The target is the putative HTH-type transcriptional regulator YgaV from Paracoccaceae.

Target sequence: MEQSRVLAALSAMAHDKRLEIVRLLASHAPVGLHAGDIAAQTGLGASALSFHLTALTDAALVKPSREGRHIRYRLCLGHVGAVFAYLLNDCCGAAPEIRDRCLHHGCADQSGIAKT

Starting binder sequence: SGPAKLAKKLEGTLKTLEDVKNGKADFDDFFDELDGLMNPEDFYITFVALAKEDPEAFRKLKAAAADPNGSEDIMLAMAEIMIKHRIKKLKEQQ

In silico complex, binder last:
Amino acid sequence: MEQSRVLAALSAMAHDKRLEIVRLLASHAPVGLHAGDIAAQTGLGASALSFHLTALTDAALVKPSREGRHIRYRLCLGHVGAVFAYLLNDCCGAAPEIRDRCLHHGCADQSGIAKT
Amino acid sequence: SGPAKLAKKLEGTLKTLEDVKNGKADFDDFFDELDGLMNPEDFYITFVALAKEDPEAFRKLKAAAADPNGSEDIMLAMAEIMIKHRIKKLKEQQ
């Protein structure tokens, strides 16, 4: 994965409401949530939510799909996994201490992060 | 209410938007008004329509949404693009 794509994804997540949306969609993966449910659970108004979802979509972190008159958003698990794989393997030299701390805090192993 | 009535209400929000720019109206009150008129599906449909019908406005909106600073001026600019396009589509239905 190119560093510029990693930076774009990290930049998009570097906002309290966008990080909240990402974490919410992660807990509902792989099915995702309708936009209205995201609004209700985050307390965001329609315009603010829609602008945040546009930023996350442009960074390839979430993907919209039509379901009749509703729009469902899903976290792009493969892209998220690739961003973290870049940090753990290509950037940090795959330090065993970092991996061990992730596993003890409930993080998936390297294959679990990269394989959705 | 019908498309003509909604278009008139959205035209009213453009006047409120200008008042916000000039310090004569409240930023949060404007967005509360707008969010009462457009739901997330309306915003999404407008994004899709912009991509097809006005790619330059769509590129400006995407660049604004990607801005890490998220300033009030940027949010007002994005809202203006969305409202103007929604009004255009509603008038085409008349």
């Amino acid at each position: 994965m190119e560093q510029s794509r990693v930076l774009a994804a990290l930049s998009a997540m570097a906002h309290d409401k966008r990080l909240e949306i990402v974490r919410l969609l992660a807990s509902h993966a792989p099915v995702g949530l309708h936009a209205g449910d995201i609004a209700a659970q985050t307390g965001l108004g329609a315009s603010a939510l829609s602008f945040h979802l546009t930023a996350l979509t442009d960074a390839a972190l979430v993907k919209p799909s039509r379901e009749g008159r509703h729009i469902r958003y899903r976290l792009c698990l493969g892209h998220v996994g690739a961003v973290f794989a870049y940090l753990l393997n290509d950037c940090c030299g795959a330090a065993p201490e970092i991996r061990d701390r992730c596993l003890h805090h409930g993080c998936a192993d390297q294959s679990g992060i990269a394989k959705t | 209410s019908g498309p003509a009535k909604l278009a008139k209400k959205l035209e009213g929000t453009l006047k409120t938007l200008e008042d916000v720019k000039n310090g004569k109206a409240d930023f949060d009150d404007f967005f509360d008004e707008l969010d009462g008129l457009m739901n997330p599906e309306d915003f999404y449909i407008t994004f899709v329509a912009l991509a097809k019908e006005d790619p330059e406005a769509f590129r400006k909106l995407k660049a604004a949404a990607a801005d890490p600073n998220g300033s009030e001026d940027i949010m007002l600019a994005m809202a203006e693009i969305m409202i103007k396009h929604r009004i255009k589509k509603l008038k085409e239905q008349q």

All structures and outcomes here are computed rather than measured, with each effect judged by comparing predicted interfaces.

## Mutant 1: positions 31 and 44

The first mutant changes the binder from F to M at position 31 and Y to D at position 44. F31, in helix 2, rests against target S47, and Y44, in helix 3, against target P64 and I71. The mutant comes out far behind in the prediction, leaving the starting design as the incumbent. No reliable binding arrangement emerges. Losing aromatic packing at two sites may be responsible, but the effects cannot be separated.

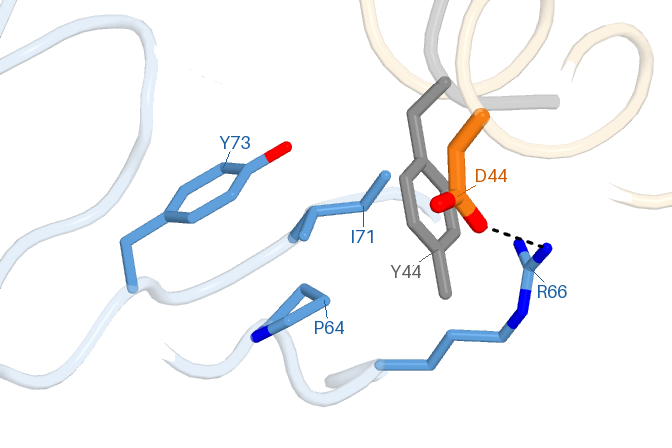
Y to D at position 44, with the old side chain gray, the new one orange, and target P64, R66, I71 and Y73 blue. These views use one predicted model apiece and draw its polar contacts as dashes; the text counts only contacts that most of the models share.

## Mutant 2: position 35

The mutation is D to F at position 35, in helix 2. The aspartate lies against target G45 and A46 and hydrogen bonds to both the backbone and side chain of target S47. Replacing it is predicted to destabilize the complex severely, and the binder cannot be placed with confidence. Phenylalanine cannot supply those hydrogen bonds, and its ring is probably too bulky so near the target backbone.

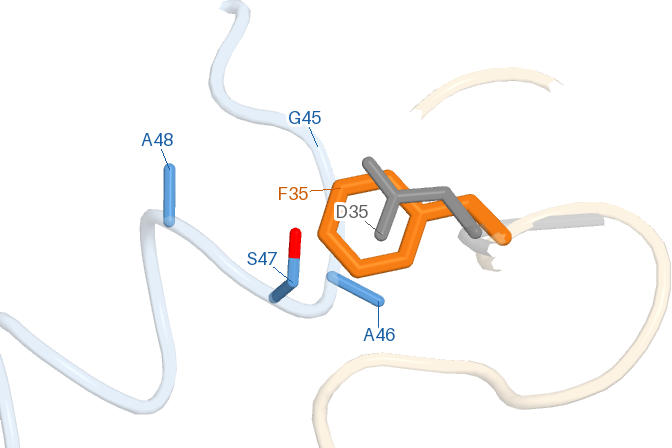
D to F at position 35, overlaid on the incumbent's pose beside target G45, A46, S47 and A48.

## Mutant 3: positions 5 and 37

This mutant combines K to E at position 5, in helix 1, with L to N at position 37, in helix 2. Neither original residue touches the target consistently. In the prediction the pair falls far behind the incumbent and has no dependable docked structure. Interface contacts do not explain this, although a reversed charge or a lost hydrophobic side chain could disturb the binder's own fold.

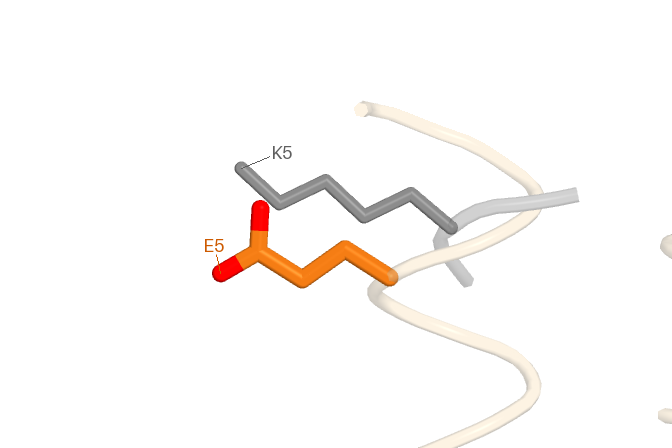
K to E at position 5, with no target residue near enough to be shown.

## Mutant 4: positions 43 and 79

F to V at position 43 accompanies A to M at position 79. F43, in helix 3, covers target A46, S47 and S50, while A79, in helix 5, only grazes target F51. The mutations are predicted to destabilize the complex greatly, leaving its geometry uncertain. Valine may be too short to replace the ring, or methionine may crowd its surroundings.

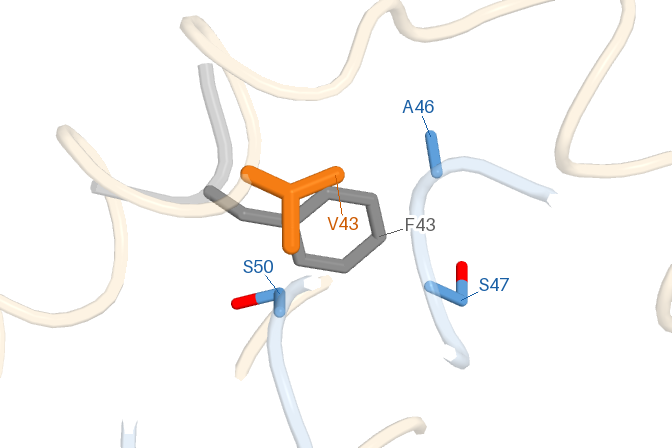
F to V at position 43, next to target A46, S47 and S50.

## Mutant 5: positions 78 and 82

Helix 5 receives M to Y at position 78 and M to I at position 82. M78 packs against target F51, which M82 only brushes. This mutant comes out far ahead in the prediction and becomes the incumbent, so both mutations carry forward.

Y78 contacts target S50, F51 and T54, and hydrogen bonds to T54 and to the backbone and side chain of S50. I82 has no persistent contact. Binder A65 and I74 also gain packing against target F51, and binder M75 against target A48. Tyrosine plausibly suits this patch by offering a ring to the phenylalanine and a hydroxyl to its polar neighbors, though its contribution is not isolated from that of I82.

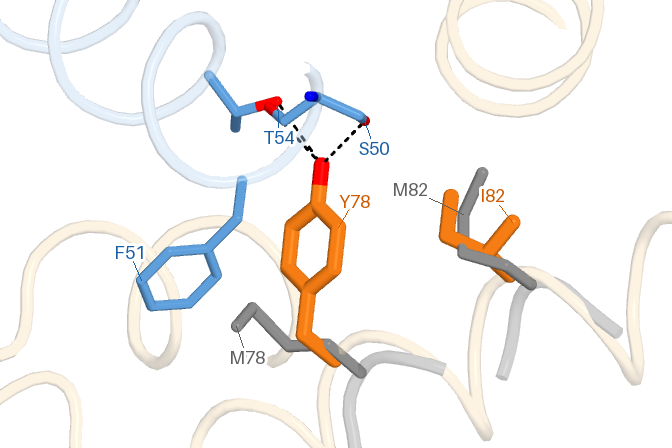
M to Y at position 78 and M to I at position 82, with target S50, F51 and T54.

## Mutant 6: positions 31 and 34

In helix 2, F to A at position 31 is paired with L to F at position 34. F31 sits against target S47, whereas L34 scarcely reaches it. The prediction puts the mutant far behind the incumbent. A31 loses steady contact, and F34 now packs against the serine. A ring one helical turn along may fit poorly, or alanine may leave a gap.

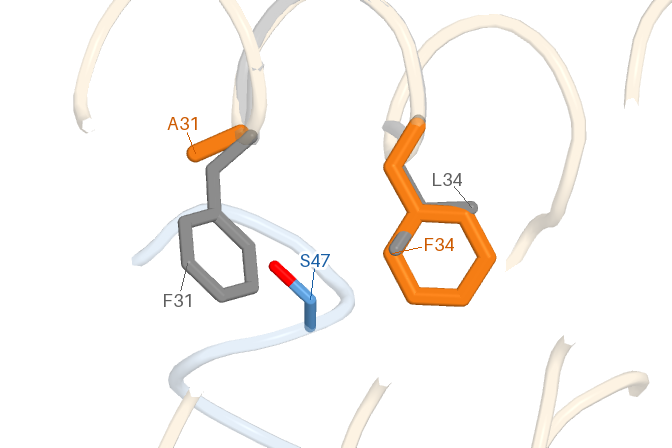
L to F at position 34 and F to A at position 31, beside target S47.

## Mutant 7: position 44

Y to D at position 44 now appears alone, removing the ring that lies on target P64 and I71. The mutation is predicted to destabilize the complex. D44 still touches target I71 and adds packing and a hydrogen bond with Y73, but no longer reaches P64. Binder P40 trades target L49 for G36, binder K62 loses its packing on target D58, and a backbone hydrogen bond from binder A65 to target R18 disappears. The nonpolar patch at P64 and I71 probably prefers a broad ring to a small charged group.

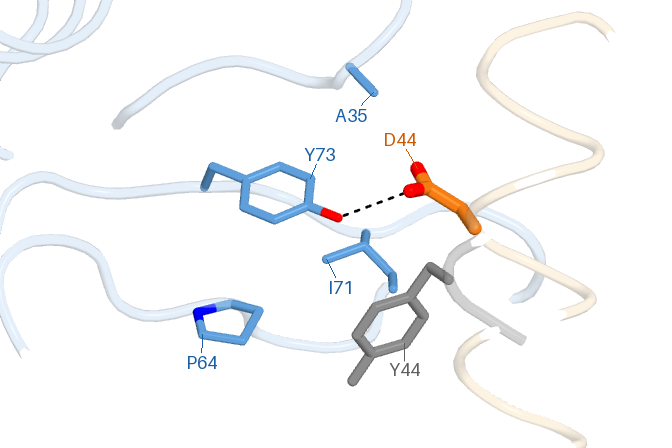
Y to D at position 44, among target A35, P64, I71 and Y73.

## Mutant 8: positions 41 and 62

The mutations are E to R at position 41 and K to N at position 62. E41, in helix 3, contacts target H70, and K62, in helix 4, packs against target D58 and forms a salt bridge with it. A large destabilization of the complex is predicted, with no trustworthy placement of the binder. Loss of the salt bridge is a plausible cause, since asparagine is neutral, but the charge reversal may also contribute.

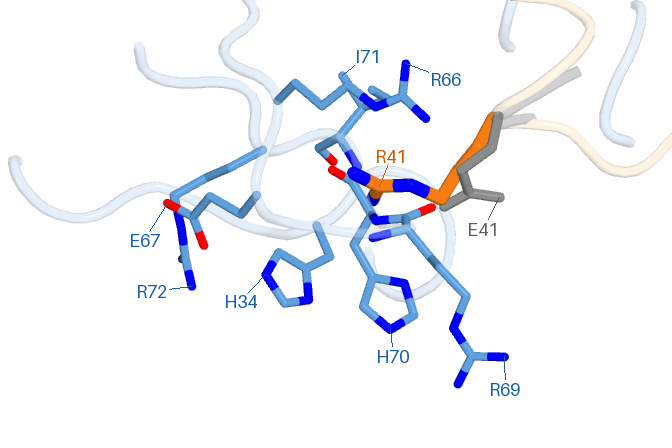
E to R at position 41, overlaid on the incumbent's pose near target residues including R66, E67, R69 and H70.

## Mutant 9: position 31

F to Q at position 31 replaces the ring resting on target S47 with a flexible amide. The mutant comes out ahead in the prediction, and Q31 passes into the new incumbent. Glutamine only skims target S47 and A48, while binder L34 now packs against S47. Removing the ring may let helix 2 settle more comfortably against these small residues.

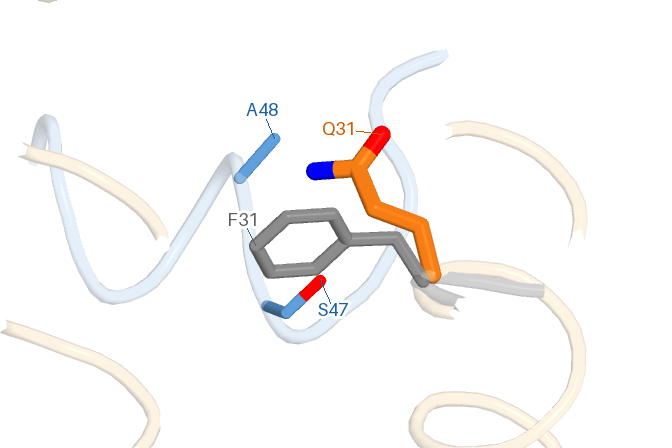
F to Q at position 31, near target S47 and A48.

## Mutant 10: positions 43 and 64

F to I at position 43 is combined with A to S at position 64. F43 spans target A46, S47 and S50, and A64, in helix 4, has only marginal contact with target F51. Together they are predicted to destabilize the complex strongly.

I43 keeps target A46 and S47 but misses S50, and S64 remains marginal. Binder L34 loses its packing on target S47, while binder D35 loses its packing on A46 and its hydrogen bond to the S47 backbone. New hydrogen bonds involving backbone atoms join binder D35, P68 and N69 to target A46, R18 and H15, respectively, but apparently do not compensate. As in mutant 4, a smaller branched residue seems a poor substitute for F43, although neither mutant isolates it.

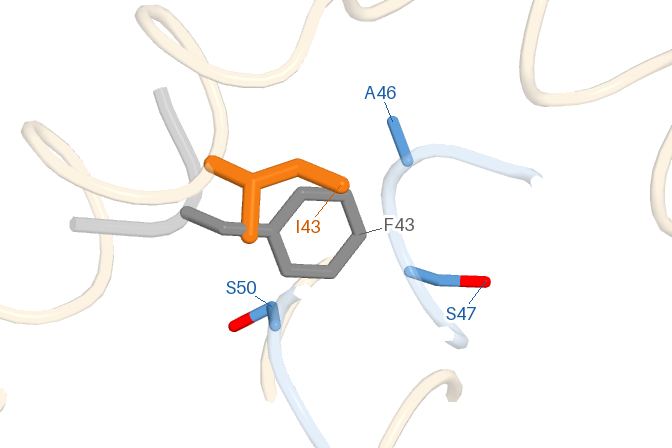
F to I at position 43, facing target A46, S47 and S50.

## Mutant 11: positions 45 and 74

This mutant carries I to D at position 45 and I to A at position 74. I45, in helix 3, just reaches target R66, and I74, in helix 5, leans on target F51. The prediction places it ahead, and it becomes the incumbent with both mutations. D45 forms a salt bridge with R66, while A74 preserves the contact with F51. Charge pairing with the arginine is a likely benefit, though reduced bulk beside F51 could also help.

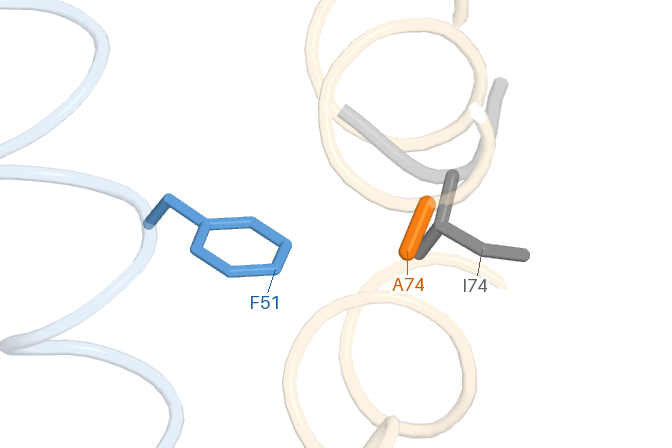
I to A at position 74, beside target F51.

## Mutant 12: position 64

A to I at position 64 enlarges a helix 4 residue that only brushes target F51. The mutant comes out about level in the prediction, and the incumbent stays. Isoleucine touches F51 just as lightly, suggesting that added bulk here finds little target surface to cover.

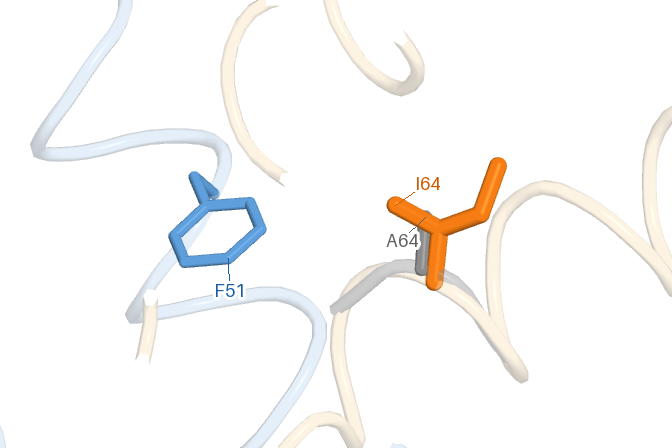
A to I at position 64, with target F51.

## Mutant 13: positions 34 and 74

L to Y at position 34 comes with A to P at position 74. In the incumbent, L34 contacts target S47 and A74 contacts target F51. This combination lands far behind in the prediction. Both new residues keep those partners, but binder D35 loses its packing on target A46, a small change for so large an effect. Proline may distort helix 5, or a ring at position 34, also present in mutant 6, may displace helix 2.

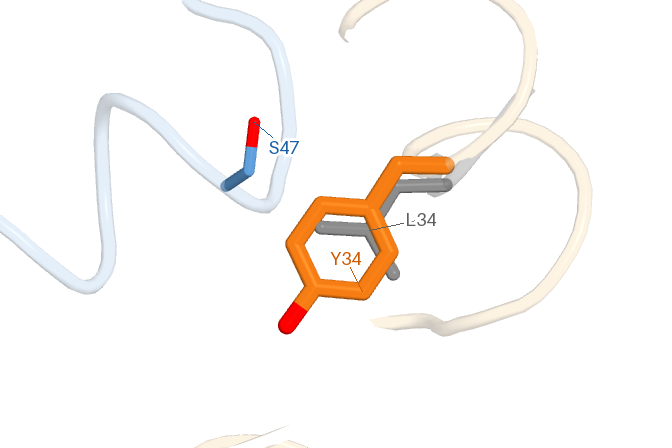
L to Y at position 34, next to target S47.

## Mutant 14: positions 31 and 75

The mutations are Q to Y at position 31 and M to I at position 75. Q31 lightly touches target S47 and A48, while M75, in helix 5, bridges target A48 and F51. The pair is predicted to destabilize the complex. Y31 packs against both S47 and A48, but I75 retains only F51. The shorter reach of isoleucine may be the cost, as may the return of a ring at position 31.

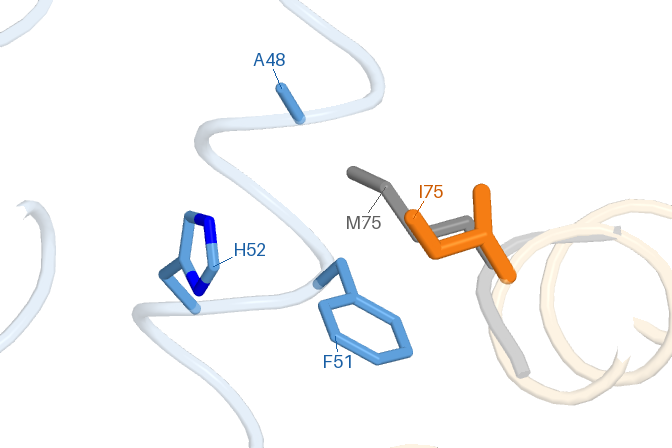
M to I at position 75, near target A48, F51 and H52.

## Mutant 15: position 31

Q to M at position 31 replaces the amide that skims target S47 and A48. Predicted stability is essentially unchanged, so the incumbent keeps Q31. Methionine packs more fully against both residues, to no evident advantage. Flexibility and moderate size may matter more here than polarity, which would point to D44 or the combination as the difficulty in mutant 1.

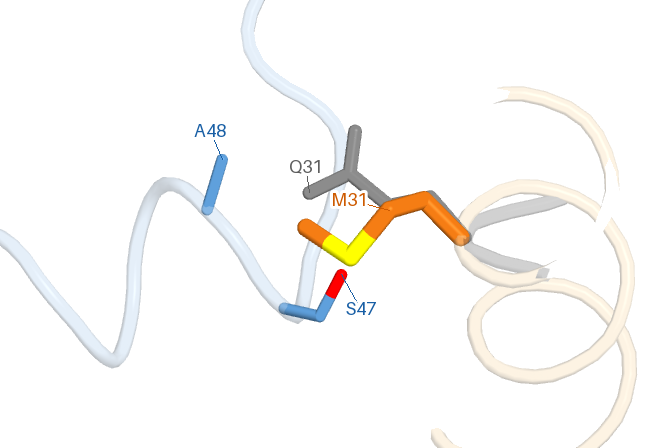
Q to M at position 31, beside target S47 and A48.

## Mutant 16: positions 41 and 47

Helix 3 receives E to R at position 41 and F to W at position 47. E41 lies against target H70, and F47 against target T54. The mutant roughly ties with the incumbent in the prediction and is not carried forward.

R41 packs against target R66 and R69, bringing its positive charge close to that of R66. W47 hydrogen bonds to target T54 and contacts both T54 and T57. Repulsion may offset the added contacts, or both mutations may be nearly neutral. The tolerance of R41 here suggests, without proving, that losing K62 matters more in mutant 8.

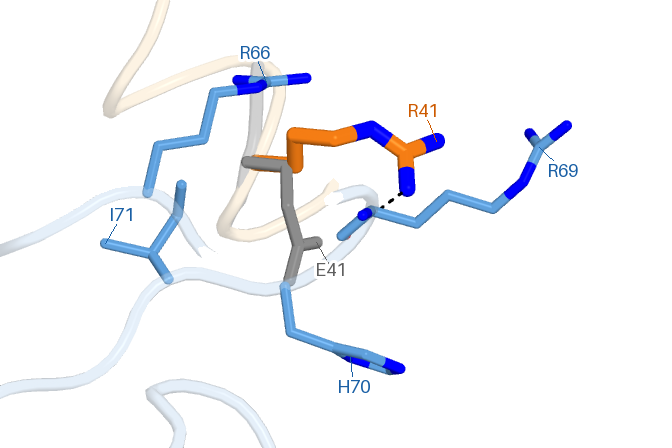
E to R at position 41, among target R66, R69, H70 and I71.

## The resulting design

Mutant 11 is the best design overall and comes out far ahead of the start in the prediction. It carries F to Q at position 31, I to D at position 45, I to A at position 74, M to Y at position 78 and M to I at position 82, and its interface is modelled with confidence.

Final binder sequence: SGPAKLAKKLEGTLKTLEDVKNGKADFDDFQDELDGLMNPEDFYDTFVALAKEDPEAFRKLKAAAADPNGSEDAMLAYAEIIIKHRIKKLKEQQ

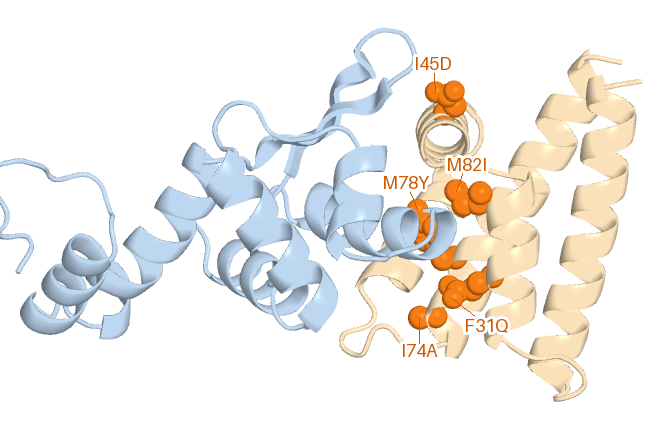
The whole final complex, with the target pale blue, the binder pale orange and the side chains that differ from the start as orange spheres.

## What the predictions favor

Around target S50, F51 and T54, the predictions favor a binder that both packs and hydrogen bonds, as Y78 does. Binder A65, A74 and M75 supply nonpolar contacts around target F51, and binder F47 covers target T54. Along target G45 to S50, the favored binder residues are a small hydrogen bond acceptor at position 35 (D), a ring at 43 (F), leucine at 34 and a flexible side chain at 31 (Q or M). Aromatic Y44 suits target P64 and I71, and binder D45 and K62 complement the charges of target R66 and D58.

The predictions argue most directly against phenylalanine at binder positions 31 and 35 and aspartate at 44. With less certainty, because these mutations come in pairs, they also disfavor rings at 34, smaller branched residues at 43 and 75, proline at 74, loss of the positive charge at 62, and changes away from the interface that could weaken the binder's fold.